Target, an archaeal Nmd3 N-terminal domain-containing protein: MSKSTHFNNPKYFEAIIQLRPYNQEVFEFIEKQIQNKNNQEYFISKIEELKTGIDIYFSSQRYARTLGQLLKRKFPKGELLITKKMHTRDRMTDRELSRATVLFRLKKKRDDVKEE

Starting nanobody (VHH): EVQLLESGGGEVQPGGSLRLSCAASGFTISDYFMSWYRQAPGKQREWVSVIYSRTIALYAESVKGRFTISRDNAKNTLYLQMSSLRAEDTAVYYCARLTGLGPRDNVDSWGQGTLVTVKP

Backbone model:
């Protein structure tokens, strides 16, 4: 069985899963799905904390899209947006790396509702 | 050279508390996912907790609500605050550096371990 070269690069990613805002139950669900799939090519390489949530750098574009659909089924009040865009261009090799963004947004109530 | 040096283990009564430390050298802990594992006598090493960022951490079900993982980036040190300790928490506790989060085999560096004994 051959292993892809990106499996050996722990910083490799093909998708960013964006949680807005951060929600621990949502993140735990994602992590559990990755563990249950038990595929060495499916890993989180980086997490960035932002004021608005987190960005999860994920190794597989295809499975990141699947995770998005699983999130929508598990948390139906959430909003899912999947886009594909060129996230990085490798100028040394002139190769384009096509990446997906999987945005999952849970709406929070506004603190300041003017219409009373 | 990568080093992970645990300390803070010892004997404690049930219900007691301990704080484990893991001093890291040869790398910056904020660049990695950092984790605690433990191994009780005669058992396999098991995952306890992992920290991904300043505020994002996960815990094994058996320790949720009792253990808190944290880190101090200025001191390059990982911590495990253990409270409400039970006899089943008796184990050697290991600090670990992860290359990524996925299959359970992503540990690339281990500490030497520190023994925690909770008296029956």
């Amino acid at each position: 069985m051959s292993k892809s070269t990106h499996f050996n690069n722990p910083k490799y990613f093909e998708a960013i899963i964006q949680l807005r805002p951060y929600n621990q139950e949502v993140f735990e669900f994602i992590e559990k799905q990755i563990q249950n799939k038990n595929n060495q090519e499916y890993f989180i390489s980086k997490i960035e904390e932002l004021k608005t949530g987190i960005d999860i750098y994920f190794s597989s574009q295809r499975y990141a899209r699947t995770l998005g659909q699983l999130l929508k089924r598990k948390f139906p009040k959430g909003e899912l947006l999947i886009t594909k865009k060129m996230h990085t261009r490798d100028r040394m090799t002139d190769r384009e790396l096509s990446r997906a963004t999987v945005l999952f947004r849970l709406k929070k109530k506004r603190d300041d509702v003017k219409e009373e | 050279e990568v080093q992970l040096l645990e300390s803070g283990g010892g004997e404690v009564q049930p219900g007691g508390s301990l704080r484990l430390s893991c001093a890291a050298s040869g790398f910056t802990i904020s660049d990695y996912f950092m984790s605690w594992y433990r191994q009780a006598p005669g058992k396999q090493r098991e995952w306890v907790s992992v920290i991904y960022s300043r505020t994002i951490a996960l815990y094994a079900e058996s320790v949720k609500g009792r253990f808190t993982i944290s880190r101090d980036n200025a001191k390059n040190t990982l911590y495990l605050q253990m409270s409400s300790l039970r006899a089943e928490d008796t184990a050697v506790y290991y600090c670990a550096r992860l290359t990524g989060l996925g299959p359970r085999d992503n540990v690339d560096s281990w500490g030497q371990g520190t023994l925690v004994t909770v008296k029956p």

The site on the target comprised a helix bearing Phe27, Glu28 and Glu31, a loop from Asn38 to Ile44, and the following strand with Ile47 and Glu49. The binder's CDR1 placed Phe33 along that strand, CDR2 spanned strand and helix, and CDR3 met the loop. Numbering is sequential along each chain and follows no antibody scheme.

All structures and binding outcomes here were computed, and none was measured experimentally. Each variant was built on and compared with the baseline, the best design up to that point.

## Variant 1: T99I and G100N

The calculation favored T99I with G100N, both in CDR3. Gly100 had only grazed target Ile44, whereas Asn100 lay against target Phe43. Position 99 stayed in marginal contact with target Pro10. The added side chain at 100 was the likelier contributor, although this variant did not separate the two. Both changes entered the baseline.

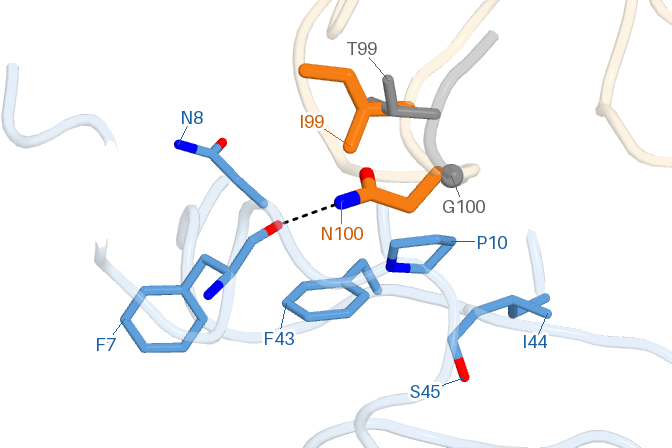
T99I and G100N near target Pro10, Phe43 and Ile44, with old side chains in gray, new ones in orange and target residues in blue. In every panel, a dashed line is a polar contact in that particular model; the text goes by what most predictions agree on, which may be fewer bonds.

## Variant 2: Y52L and N100G

Combining Y52L with the reversion N100G made no appreciable difference, and the baseline stood. Leu52 gave up tyrosine's hydrogen bond to the target Ile47 backbone but touched target Phe27 as well as Ile47, and the CDR2 backbone gained hydrogen bonds to target Glu49. Gly100 lost the contact with target Phe43. A gain and a loss may have canceled.

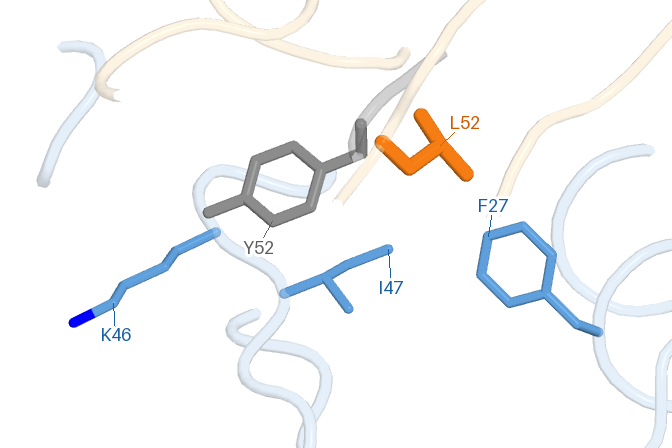
Y52L beside target Phe27, Lys46 and Ile47.

## Variant 3: F33L

F33L, in CDR1, was disfavored. The phenylalanine ring had rested on target Ile44 and Ile47, while leucine scarcely reached Ile44. Hydrophobic character alone seemed insufficient without the ring's reach and flat face.

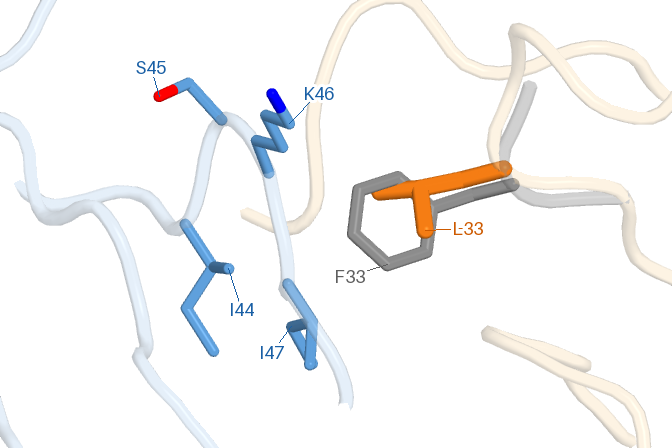
F33L alongside target Ile44 through Ile47.

## Variant 4: Y52L and I56F

The calculation disfavored the CDR2 pair Y52L and I56F. Binder Ile56 had nestled among target Tyr22, Phe27, Ile47, Glu49 and Ile54, but Phe56 met target Ile30 and Glu31 as the binder shifted position. Binder Arg54 gained a salt bridge to target Glu49, while framework Lys64 lost its own to target Glu28 and Leu58 lost helix contacts. The rearrangement probably cost more than it returned.

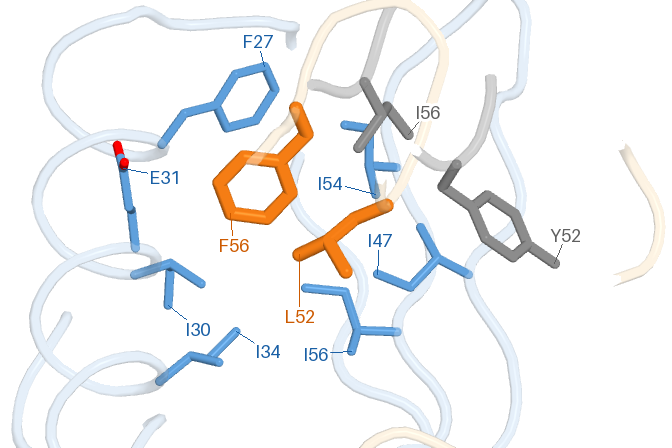
Y52L and I56F with target Phe27, Ile30, Glu31 and Ile47.

## Variant 5: L58Y and L101Q

Together, L58Y and L101Q were disfavored. Tyr58 kept contact with target Glu28 and Glu31 but lost Phe27. Gln101 preserved the backbone hydrogen bond to target Ile44 without leucine's packing against it, and binder Phe33 lost target Ile47. Reduced nonpolar contact was a plausible cause.

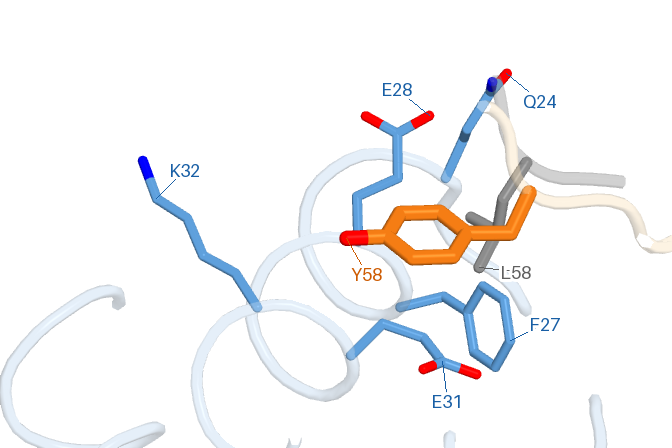
L58Y beside target Phe27, Glu28 and Glu31.

## Variant 6: F33E

The single change F33E was strongly disfavored. Glu33 made no lasting contact with the target, where the ring had covered Ile44 and Ile47. A carboxylate is costly to remove from water and offers little to isoleucines, which may explain why the penalty exceeded that of leucine.

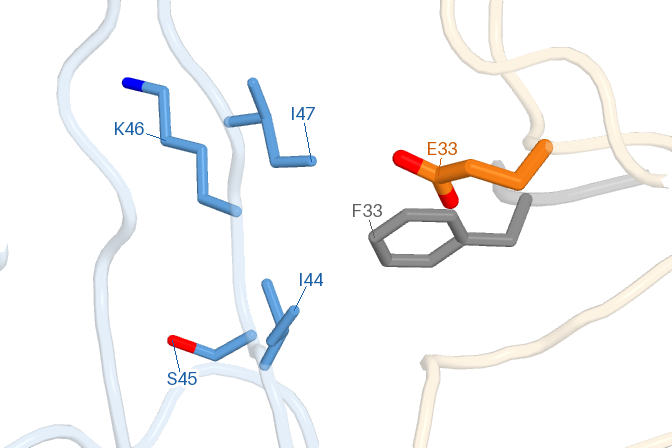
F33E alongside target Ile44 through Ile47.

## Variant 7: Y52R and L101Y

Y52R with L101Y was disfavored by the calculation. Arg52 lost the hydrogen bond and nearly all the packing with target Ile47. Tyr101 retained its contacts with target Ile44 and added a hydrogen bond to target Glu31, although binder Pro103 lost target Gln40. The contacts pointed more toward the arginine, a charge beside a nonpolar patch, but neither change was tested alone.

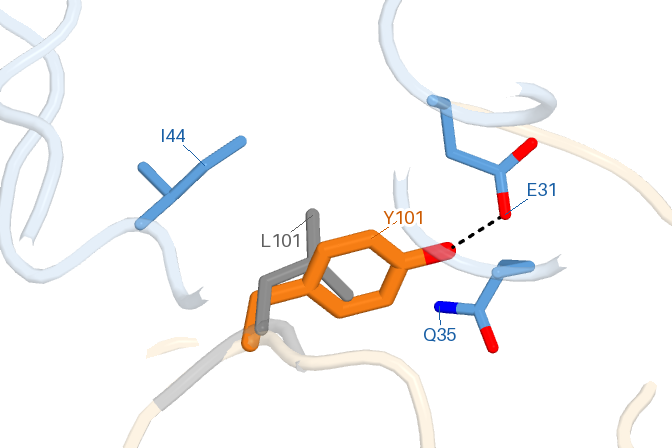
L101Y with target Glu31, Gln35 and Ile44.

## Variant 8: T55G and L58Y

The calculation disfavored T55G combined with L58Y. Thr55 had touched target Tyr22 and hydrogen-bonded to target Glu49; glycine only brushed Glu49. Tyr58 again lost target Phe27. Either loss could have mattered, as could glycine's added flexibility.

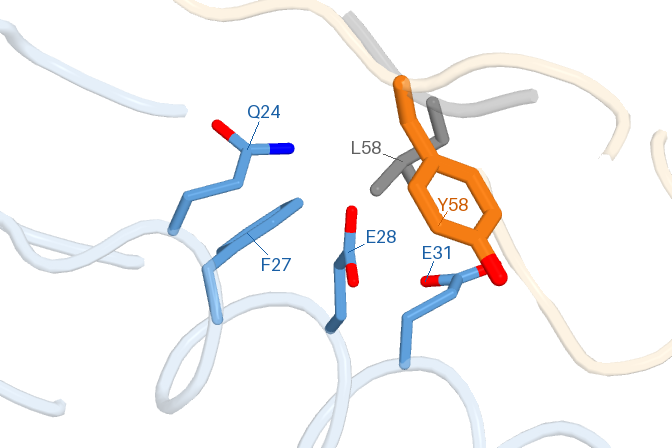
L58Y near target Gln24, Phe27, Glu28 and Glu31.

## Variant 9: T55A and G102F

The pair T55A and G102F was disfavored. Ala55 bonded to target Glu49 through its backbone but lacked the hydroxyl and the contact with target Tyr22. Phe102 exchanged glycine's backbone hydrogen bond to target Gln35 for packing against target Ile34 and Asn38 through Gln40, while binder Phe33 lost target Ile47. The new packing apparently did not cover these losses.

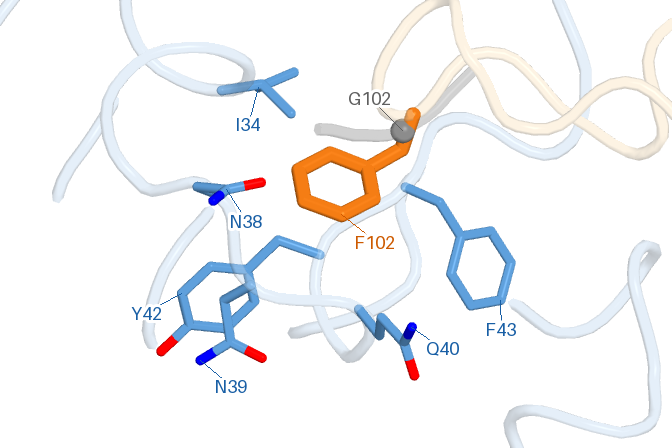
G102F among target Ile34, Asn38, Asn39 and Gln40.

## Variant 10: Y52E and P103A

Introducing Y52E and P103A gave a disfavored variant. Glu52 touched target Phe27 and Ile47, but lost tyrosine's hydrogen bond and brought a negative charge close to target Glu31. Ala103 kept target Asn38 while losing Asn39 and Gln40, and binder Gly102 lost its bond to target Gln35. Charge repulsion and a looser CDR3 were both reasonable explanations.

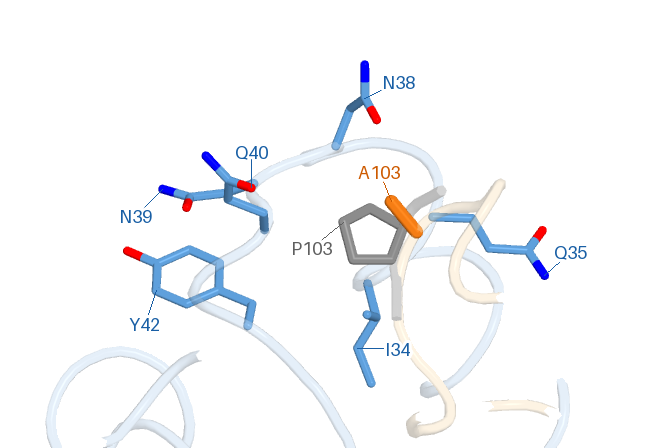
P103A near target Gln35, Asn38, Asn39 and Gln40.

## Variant 11: S53K and L101M

The calculation was indifferent to S53K with L101M, so neither was kept. Lys53 lay against target Glu49 without serine's hydrogen bond and, despite the opposite charges, formed no salt bridge. Met101 held target Ile44 and also reached Phe27 and Glu31, while binder Phe33 lost Ile44. These exchanges may have balanced.

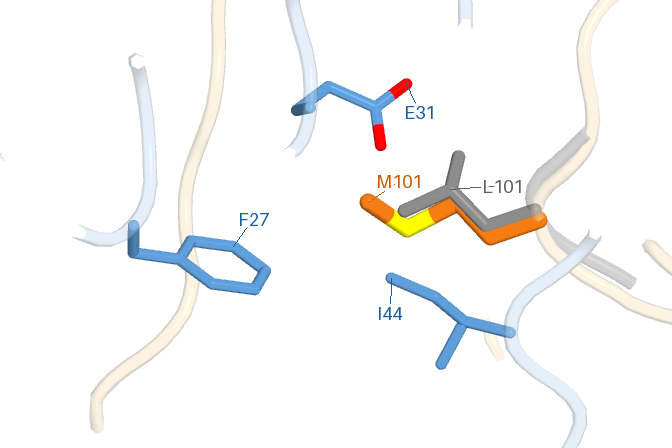
L101M with target Phe27, Glu31 and Ile44.

## Variant 12: Y52L

On its own, Y52L was favored and joined the baseline. Leucine traded the hydrogen bond to the target Ile47 backbone for nonpolar contact spanning target Phe27 and Ile47. The backbones of binder Arg54 and Thr55 gained hydrogen bonds to target Glu49, although Leu58 lost target Glu28. The smaller side chain may have let CDR2 settle closer to the strand. Variant 2 differed from this one only by having Gly100, so the comparison also showed that the calculation favored Asn100.

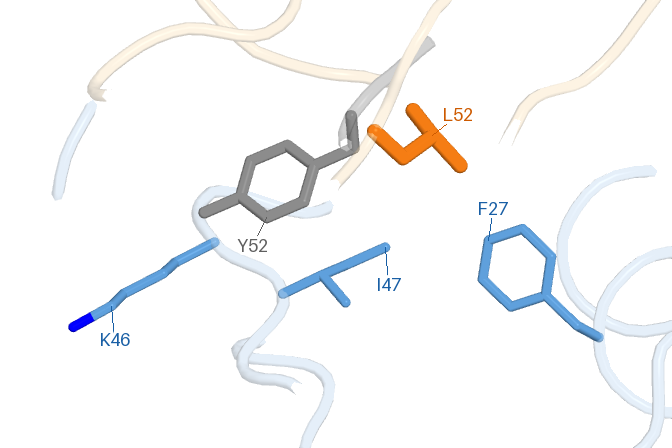
Y52L with target Phe27, Lys46 and Ile47.

## Variant 13: N100Y and G102S

In CDR3, N100Y with G102S was disfavored. Tyr100 kept target Phe43 and added Pro10, but Ser102 lost the backbone hydrogen bond to target Gln35 and only skimmed Tyr42 and Phe43. Both replacements of Gly102 broke that bond, suggesting that glycine suited the loop's shape, though each came with a second change.

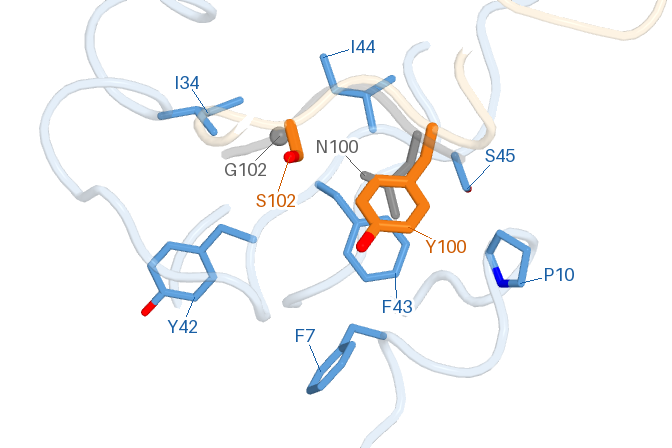
N100Y and G102S near target Pro10, Tyr42 and Phe43.

## Variant 14: F33W

The calculation disfavored F33W. Tryptophan covered the same target residues as phenylalanine, Ile44 through Ile47, but binder Arg54 and Thr55 lost their backbone hydrogen bonds to target Glu49. The larger ring may have displaced the neighboring CDR2 slightly.

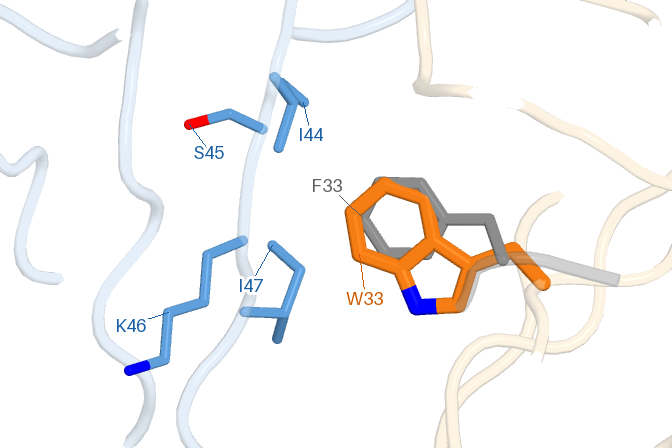
F33W alongside target Ile44 through Ile47.

## Variant 15: I56F and P103K

I56F with P103K was neither favored nor disfavored, leaving the baseline unchanged. Phe56 met the same target residues as isoleucine: Tyr22, Glu49 and Ile54. Lys103 touched target Gln40 where proline had touched Asn39. Leu52 and Phe56 had also been paired in variant 4, and the contacts did not explain why the binder shifted only there.

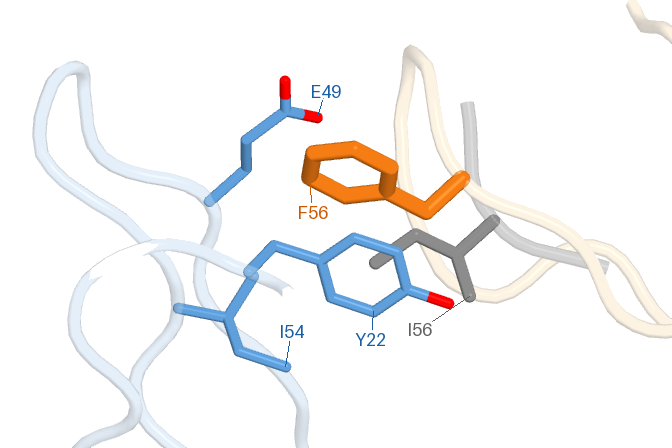
I56F among target Tyr22, Glu49 and Ile54.

## Variant 16: I99L and L101W

The CDR3 pair I99L and L101W was favored, and both changes were kept. Leu99 rested on target Pro10, as isoleucine had. Trp101 preserved the packing and backbone hydrogen bond with target Ile44 and added a hydrogen bond to target Glu31. Contact with target Ile47 was lost by binder Phe33 and gained by Ser53. An indole offers both a nonpolar face and an NH donor, a plausible advantage here, but its effect was not isolated.

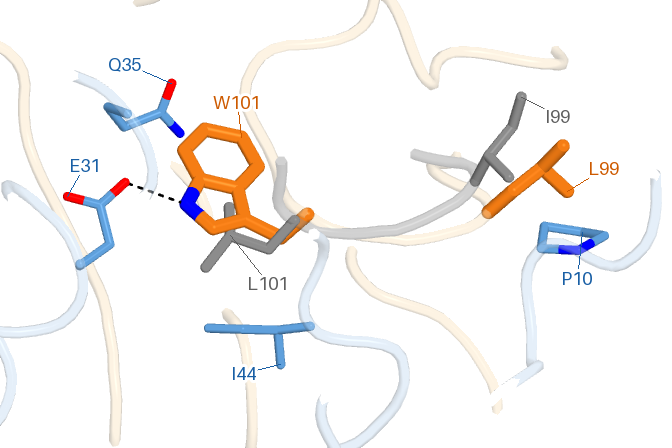
I99L and L101W with target Pro10, Glu31 and Ile44.

## The resulting design

Variant 16 was the best overall. It carried Y52L, T99L, G100N and L101W relative to the start, over which the calculation strongly favored it, and its interface was predicted with confidence.

Final sequence: EVQLLESGGGEVQPGGSLRLSCAASGFTISDYFMSWYRQAPGKQREWVSVILSRTIALYAESVKGRFTISRDNAKNTLYLQMSSLRAEDTAVYYCARLLNWGPRDNVDSWGQGTLVTVKP

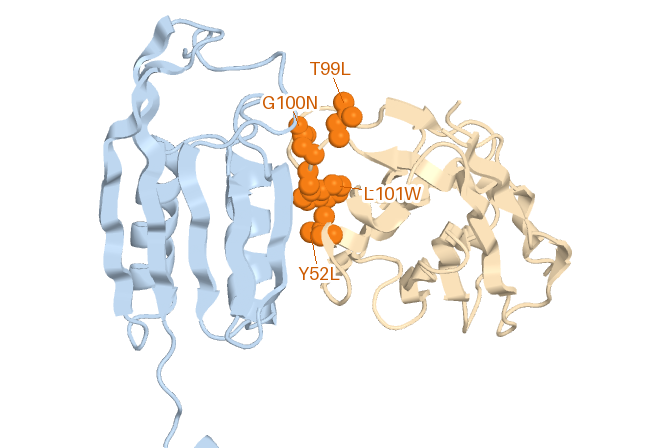
The whole complex, with the target in pale blue, the binder in pale orange and side chains that differ from the start as orange spheres.

## What this target wanted from a binder

The predictions favored well-fitted nonpolar side chains over target Phe27, Ile44 and Ile47. The clearest cases were binder Phe33, preferred to leucine, tryptophan and especially glutamate, and Leu52, preferred to tyrosine. Ile56 and Leu58 completed this surface, with phenylalanine tolerated at 56 in only one of two settings.

Around that core, the favored designs offered target Glu49 hydrogen bonds from Ser53, Thr55 and the CDR2 backbone, joined in the best design by a salt bridge from Arg54. In CDR3, the predictions favored Asn100 against target Phe43 and, as a pair, Leu99 on target Pro10 with Trp101 bridging target Ile44 and Glu31.

They argued against resizing or charging position 33. On the weaker evidence of paired changes, they also argued against a charge at 52, tyrosine at 58, glutamine at 101, removal of the Thr55 hydroxyl and replacement of Gly102. Extra contact at one position did not ensure better predicted binding when contacts elsewhere were lost.